# Mutations in a minibinder against a Rhizobium RimI-like enzyme

The target is a ribosomal protein S18 acetylase RimI-like enzyme from Rhizobium.

Target sequence: MIRKATERDIARIVEIRNSVSENRLSDPGKVTLDDLRWFIANPGIFVLEQDGEVQGFSAGDPRNGNIWALFVDDAYARRGIGTSLLASACSALMDAGYDRIWLTTDPGTRAEKLYRQAGWKVIGEQDNELLFELNLDEPRTGV

Starting binder sequence: MRRRRRRRFSSEEERRALIEEMREDLREITELLRKLAENAESSDDDDEERFGEDFPEYMRAMYLIRRFKRNLEELLAQ

Backbone model:
């Protein structure tokens, strides 16, 4: 089940972050404990907990509408877990007032293909990273 | 969350525009939810790829539901 993280989850969050074999987002470099504490409170880090274990986490950055973190433990990697966590982060950014949400990822990855299939559009390229946008204010049906 | 003043509509035009937006959003919400429910029922197995294919519709529906709720609160605060 998806829930908000607390400080007690930080050790497991760091463990998952350091263990993944392929990044779903462009690597931001070093992440500090203060960064994690800030995002736990603003507006939240989401964790997927199942079978008594946190298996992944996500976070949106309310300052700019960016998906800041999206990680799934390789031992539990299934397509549904990452997408559910992405939806939670996007929902938090909607609540923060964003109708356009963005992320960056490296070209040629499985993640690039999945974002394209999930309706994200490439709107730019910077430093060998693809900039994707999800525009929530766009109709998705013929209605 | 900003403290919201109780307010009256400044014109019937504004009230009518709000109601029309709510009507249009409700129609789209209904269609999106119907499609998502049909997709869920037609899934034969452990096809976890379906949520990925439905992601933009799901997010649009969630966005419109939030907008509809906000607009309803505005309408009732007359």
């Amino acid at each position: 089940m998806i829930r908000k993280a607390t400080e007690r989850d930080i050790a497991r969050i760091v463990e998952i972050r350091n263990s993944v074999s392929e990044n779903r987002l462009s690597d931001p470099g070093k992440v500090t404990l203060d960064d994690l504490r800030w995002f736990i409170a603003n507006p939240g880090i989401f964790v997927l907990e199942q079978d008594g274990e946190v298996q992944g986490f996500s976070a949106g950055d309310p300052r700019n509408g960016n998906i800041w973190a999206l990680f799934v433990d390789d031992a539990y990697a299934r397509r549904g877990i990452g997408t559910s966590l992405l939806a939670s982060a996007c929902s938090a950014l909607m609540d923060a007032g964003y109708d356009r949400i963005w992320l960056t990822t490296d070209p040629g990855t499985r993640a690039e293909k999945l974002y394209r299939q999930a309706g994200w559009k490439v709107i730019g390229e910077q430093d060998n990273e693809l900039l994707f946008e999800l525009n929530l204010d766009e109709p998705r049906t013929g209605v | 969350m900003r403290r919201r003043r109780r307010r009256r509509f400044s014109s019937e035009e504004e009230r009518r525009a709000l109601i029309e937006e709510m009507r249009e959003d409700l129609r789209e919400i209904t269609e999106l939810l119907r499609k998502l429910a049909e997709n869920a029922e037609s899934s034969d197995d452990d096809d976890e790829e379906r949520f990925g294919e439905d992601f933009p519709e799901y997010m649009r529906a969630m966005y419109l539901i939030r907008r509809f709720k906000r607009n309803l609160e505005e309408l009732l605060a007359q």

All structures and effects on binding described here are computed rather than measured, so they may be mistaken.

1. What happens when the starting binder takes E28→L in helix 1 and M59→Y in helix 2? Predicted affinity decreases sharply. Originally, E28 lies against target P139 and hydrogen-bonds to the backbone of R140, while M59 nestles among target A87, C90, M94 and L134. The variant cannot be placed reliably on the target, so its contacts are unknown. A rigid aromatic ring may fit poorly where flexible methionine sits, but either mutation could be responsible. The starting binder remains the parent sequence.

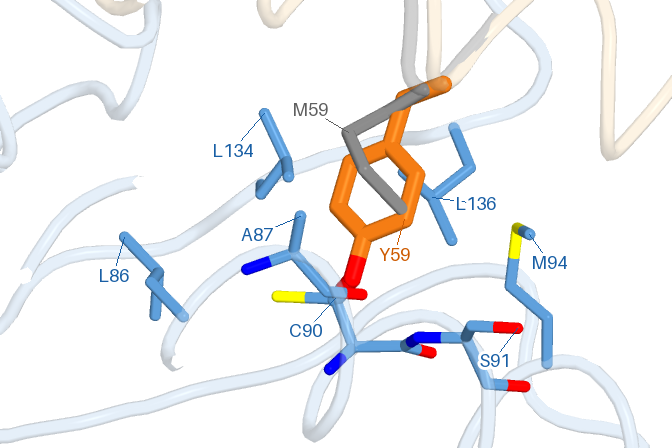
Binder M59→Y is shown near target A87, C90, M94 and L134, with the old side chain gray, the new one orange and target residues blue. In every panel, a dashed line is a polar contact in that particular model; the description keeps to bonds found in a majority of the models.

2. How does the binder respond to G52→V in helix 2? Predicted binding is improved. Glycine only grazes target T83, Q117 and A118, whereas valine rests against L114, Q117 and A118. Its compact nonpolar side chain probably fills space that glycine leaves empty beside this target helix. G52→V is carried forward in the parent sequence.

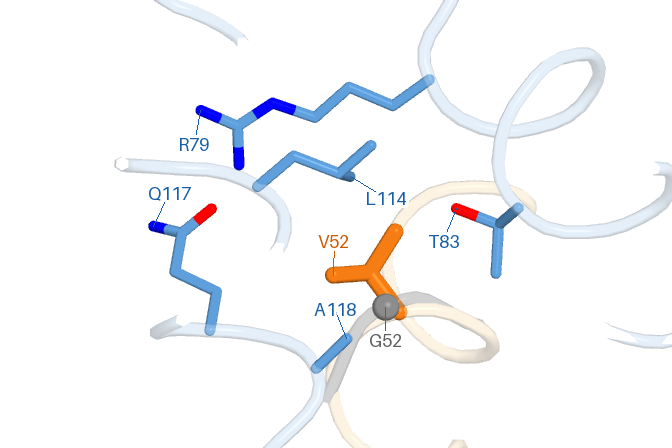
Binder G52→V is shown with target R79, T83, L114, Q117 and A118.

3. What does M59→V do? This mutation is expected to hurt, and it is set aside. Methionine reaches target A87, C90, M94 and L134, but valine touches only M94. Other contacts also disappear, including the hydrogen bond from binder Y63 to target D137. Both side chains are nonpolar, which suggests that length and shape matter here too.

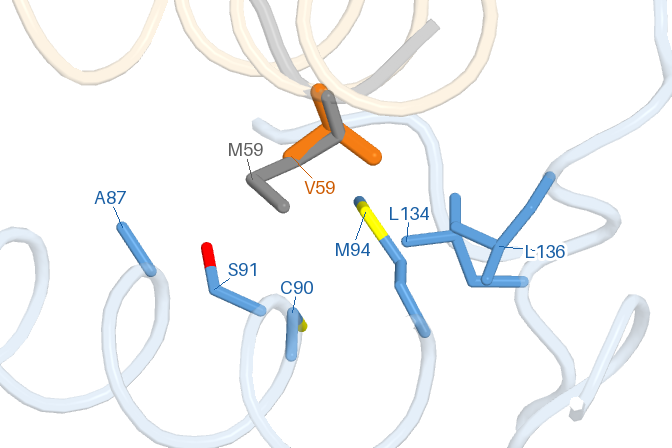
Binder M59→V appears beside target A87, C90, M94 and L134.

4. What is the effect of E57→Q in helix 2? Predicted binding is essentially unchanged, and the parent sequence keeps E57. Glutamate only brushes target R140, and glutamine has no lasting contact. Elsewhere, binder D25 and E28 gain salt bridges to target R140, while binder P56 loses touch with it. The charge at position 57 seems to contribute little overall.

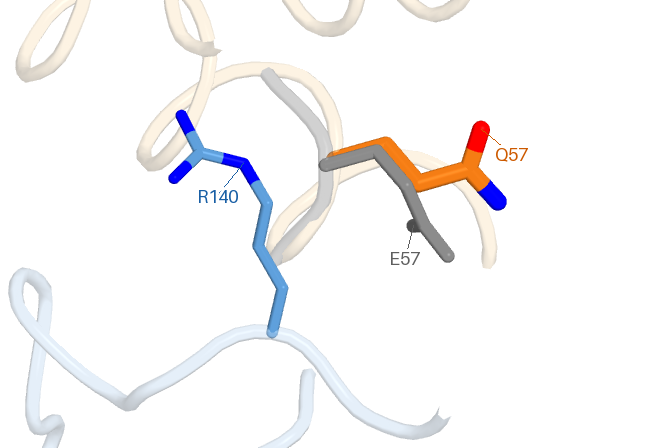
Binder E57→Q is drawn with target R140.

5. How do Y63→H and R66→S, both in helix 2, fare together? The variant is a poorer predicted binder and is dropped. Y63 lies across target M94, D99, L136 and D137 and hydrogen-bonds to D137, while histidine retains only M94 and L136. R66 leans on target M94 and forms a salt bridge with D95, both of which serine scarcely reaches. Binder M59 also loses contact with target M94. The shorter side chains seem to cover this patch less well, though their effects cannot be separated.

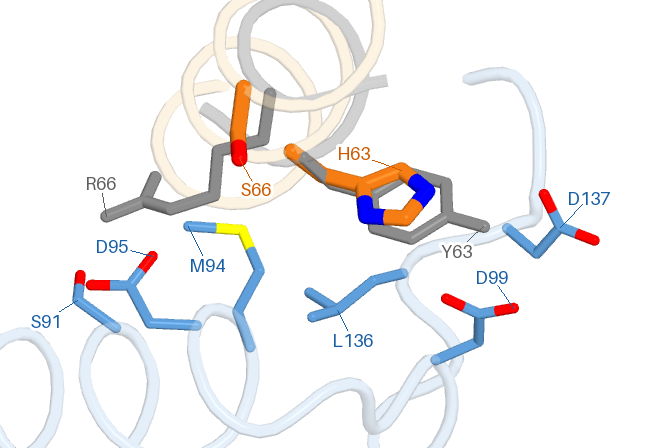
Binder Y63→H and R66→S are shown with target M94, D95, D99, L136 and D137.

6. What follows from combining V52→T with Y63→R? The variant is about level by the score, so neither mutation is kept. Threonine retains target Q117 but gives up valine's contacts with L114 and A118. Arginine loses tyrosine's contacts with target M94 and D99, yet still meets L136 and D137 and adds a salt bridge to E138. The binder also shifts, bringing its E21 against target R140 and T141. A long, positive side chain plausibly suits this acidic loop, and the gains may offset the losses.

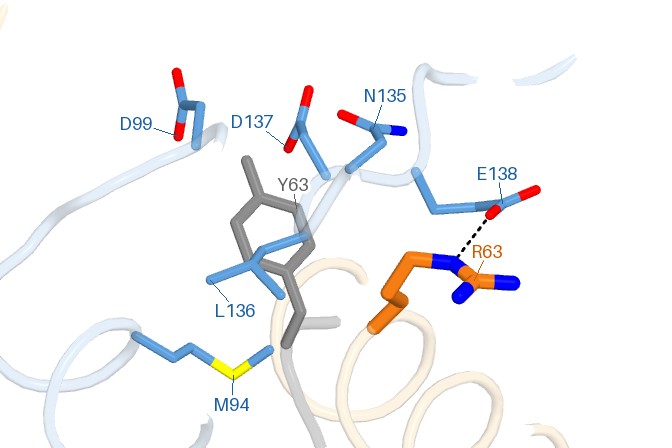
Binder Y63→R is pictured with target M94, D99, L136, D137 and E138.

7. Does E48→Q in helix 2 alter predicted binding? It makes no appreciable difference, and the parent sequence stands. E48 rests against target G80, while glutamine makes no persistent contact. The starting binder's salt bridge from E48 to target R78 is already absent in this parent sequence, which may explain why removing the charge costs so little.

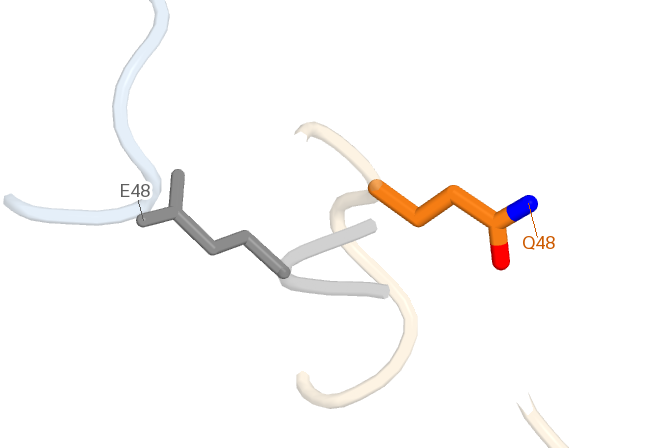
Binder E48→Q is shown with the old binder overlaid on the new pose and no target residue near enough to draw.

8. What comes of pairing E48→D with F51→M in helix 2? Predicted affinity increases. Where glutamate touches only target G80, aspartate contacts R79 and G80, forms a salt bridge with R78 and hydrogen-bonds to the G80 backbone. Methionine keeps phenylalanine's contact with target T83 and adds G80. Binder E49 also gains a salt bridge to target R79. A shorter acid and a more flexible neighbor may fit this positively charged region more closely, although neither is tested alone. Both mutations join V52 in the parent sequence.

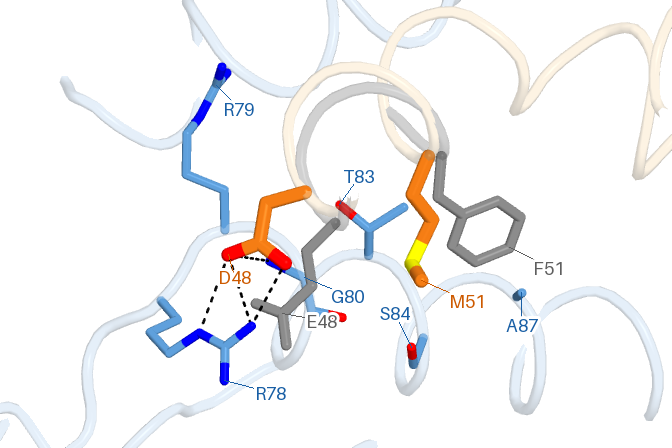
Binder E48→D and F51→M appear with target R78, R79, G80 and T83.

9. How does E21→D in helix 1 compare with the parent sequence? Predicted affinity stays about the same, and E21 is retained. Neither acid holds a contact with the target, so shortening the side chain has little apparent bearing on the interface.

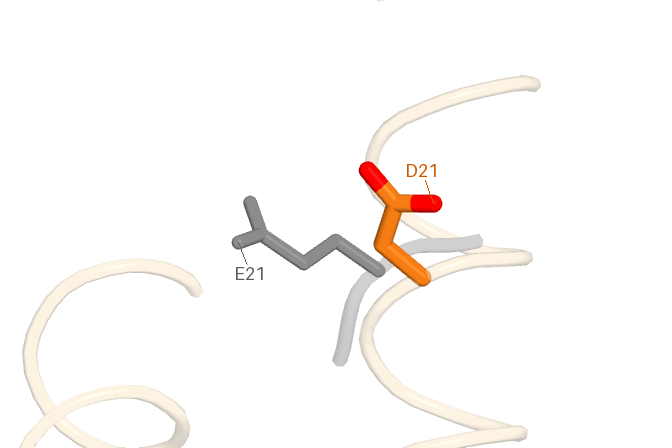
Binder E21→D is shown with no target residue within drawing range.

10. What does reversing a charge with E14→K in helix 1 do? It is expected neither to help nor to hurt, and it is not adopted. Neither glutamate nor lysine engages the target consistently, which probably leaves either charge without a partner across the interface.

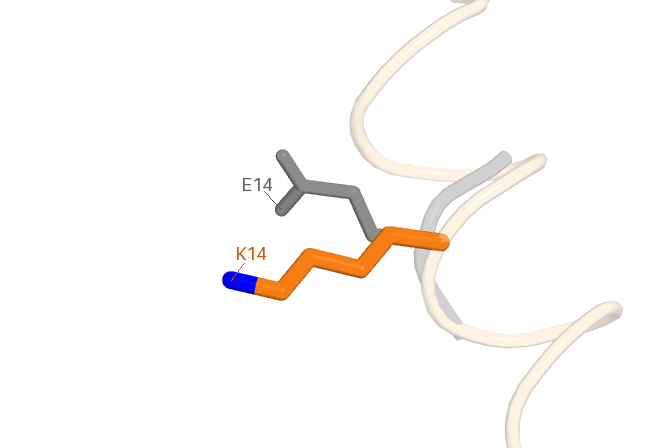
Binder E14→K appears without any nearby target residue.

11. What happens with E24→L in helix 1? Predicted binding is effectively unchanged, so E24 stays. Like glutamate, leucine finds no stable contact on the target, and its nonpolar surface seems to go unused. Binder E28 picks up a contact with target V143, with no evident benefit.

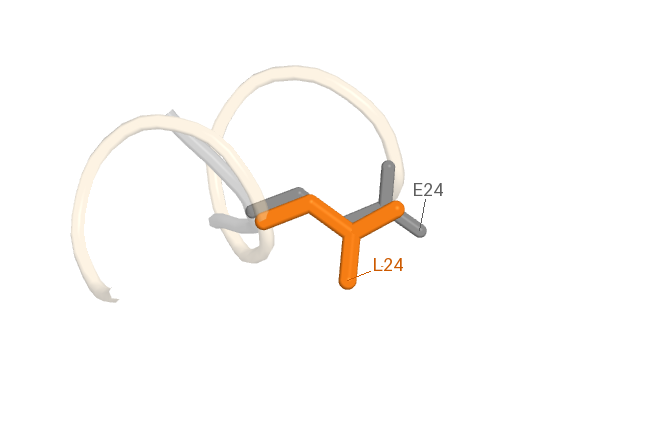
Binder E24→L is pictured with no target residue close enough to include.

12. What if E24→L is accompanied by P56→L in helix 2? The variant is far inferior by the score and is discarded. Position 24 still has no lasting contact. P56 sits against target A118, G119 and R140, and leucine loses G119. Farther away, binder D48 loses its salt bridge to target R78 and its contacts with G80. Since E24→L alone is neutral, P56→L is the likely cause. The bulkier leucine may change how helix 2 sits on the target.

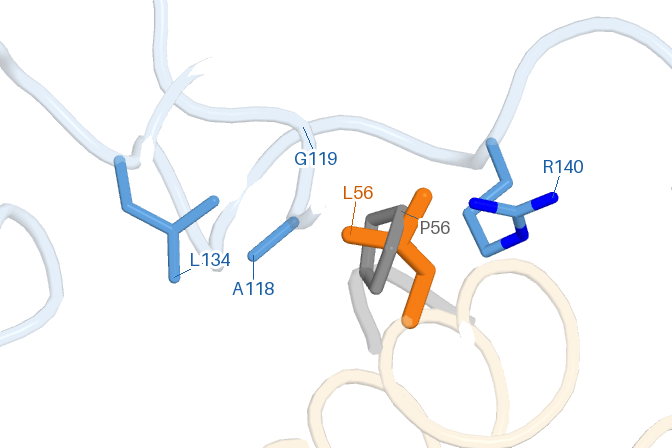
Binder P56→L is shown with target A118, G119, L134 and R140.

13. Does M1→S, at the binder's N-terminus, change the prediction? The variant is a comparable predicted binder, and the parent sequence keeps M1. This loop position makes no sustained target contact with either side chain, consistent with a minor role at the interface.

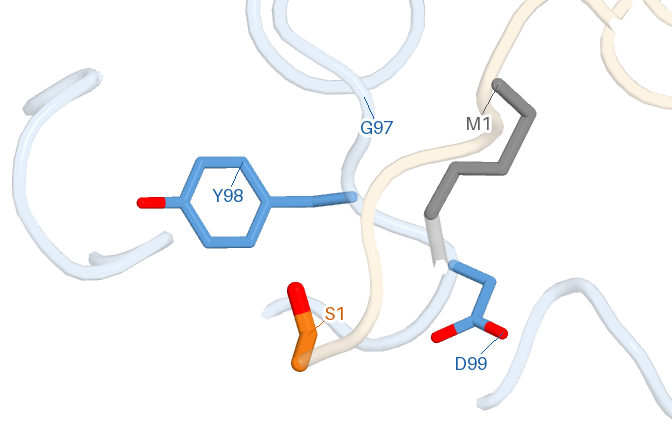
Binder M1→S is shown with target G97, Y98 and D99, with the old binder overlaid on the new pose.

14. How does the helix 2 pair R50→K and P56→L fare? Predicted binding is greatly reduced, and neither mutation is kept. Neither arginine nor lysine at position 50 contacts the target consistently. Leucine here retains proline's partners, target A118, G119 and R140, so local contacts do not explain the result. However, binder D48 again loses its hold on target R78 and G80. The recurrence suggests that proline supports a helix shape or placement that keeps D48 engaged.

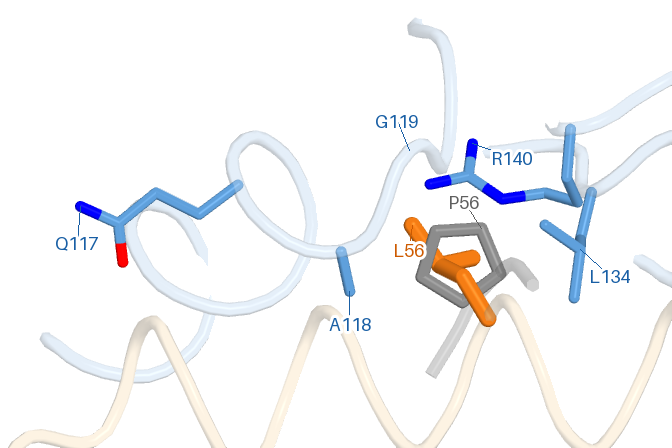
Binder P56→L appears beside target Q117, A118, G119, L134 and R140.

15. What results from E21→D together with R67→Q in helix 2? Predicted affinity holds roughly steady, and the parent sequence is retained. Position 21 remains without a regular partner. R67 forms a salt bridge with target D137, which glutamine only skims. That bridge appears dispensable, perhaps because binder Y63 also engages D137.

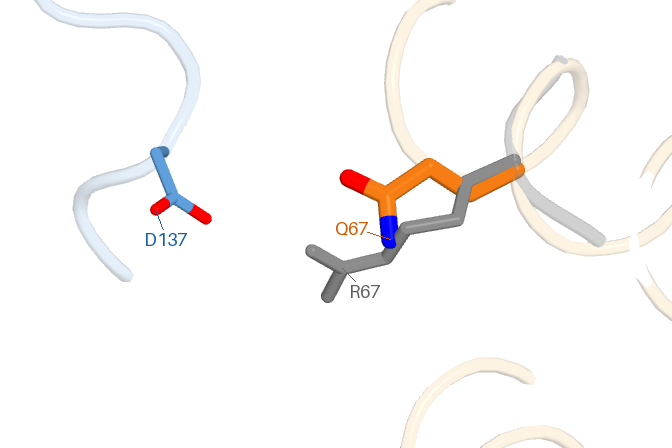
Binder R67→Q is drawn with target D137.

16. What is the effect of Y63→V? It gives a much poorer predicted binder, so Y63 stays. Valine touches target M94 and L136 but loses D99 and D137, including the hydrogen bond. The losses spread along helix 2, as binder F55, P56 and M59 part from target W120, G119 and L134, respectively. Reach seems important: the arginine variant still meets D137 and holds level, while the histidine and valine variants do neither. Only valine is tested alone, however.

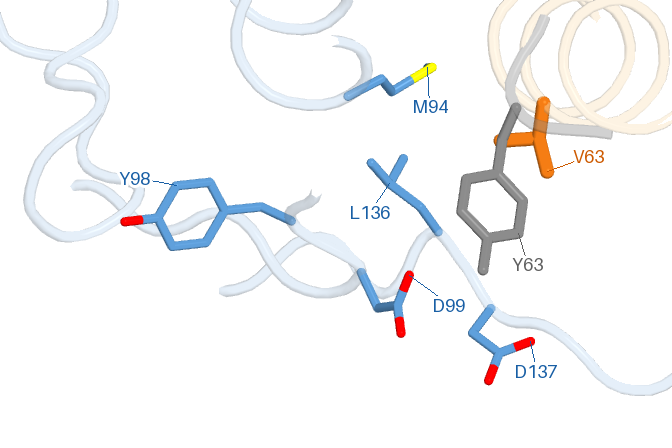
Binder Y63→V is shown with target M94, Y98, D99, L136 and D137.

The best design overall carries E48→D, F51→M and G52→V. It is far superior to the starting binder by the score, and its interface is predicted with confidence.

Final binder sequence: MRRRRRRRFSSEEERRALIEEMREDLREITELLRKLAENAESSDDDDDERMVEDFPEYMRAMYLIRRFKRNLEELLAQ

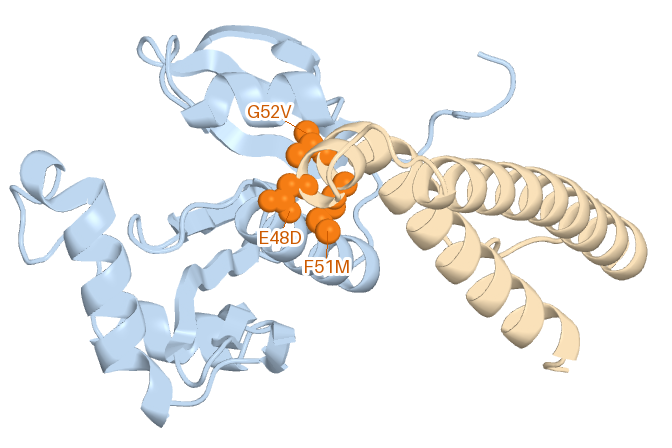
The whole final complex is shown with the target pale blue, the binder pale orange and the side chains changed by E48→D, F51→M and G52→V as orange spheres.

The predictions favor a binder whose helix 2 lays a nonpolar face on the target. Compact V52 meets target L114, Q117 and A118, while long, flexible M59 reaches target A87, C90, M94 and L134. Between them, proline is favored at 56, and aromatic F55 spans target T83, L86, A87, A118 and W120, though it is never varied. Binder position 63 appears to need a side chain long enough to reach target D137, such as tyrosine.

Around this face, the predictions favor complementary charges. Binder D48, paired with flexible M51, engages target R78 to G80, and binder R66 meets target D95. Binder R60, E28, E31 and L32 contact the target's C-terminal loop, although their individual contributions are untested. The mutations tried at binder positions 1, 14, 21, 24, 57 and 67 offer no predicted gain. The changes to avoid are valine at 59 or 63, leucine at 56, and the pairs E28→L with M59→Y and Y63→H with R66→S, all of which are expected to hurt.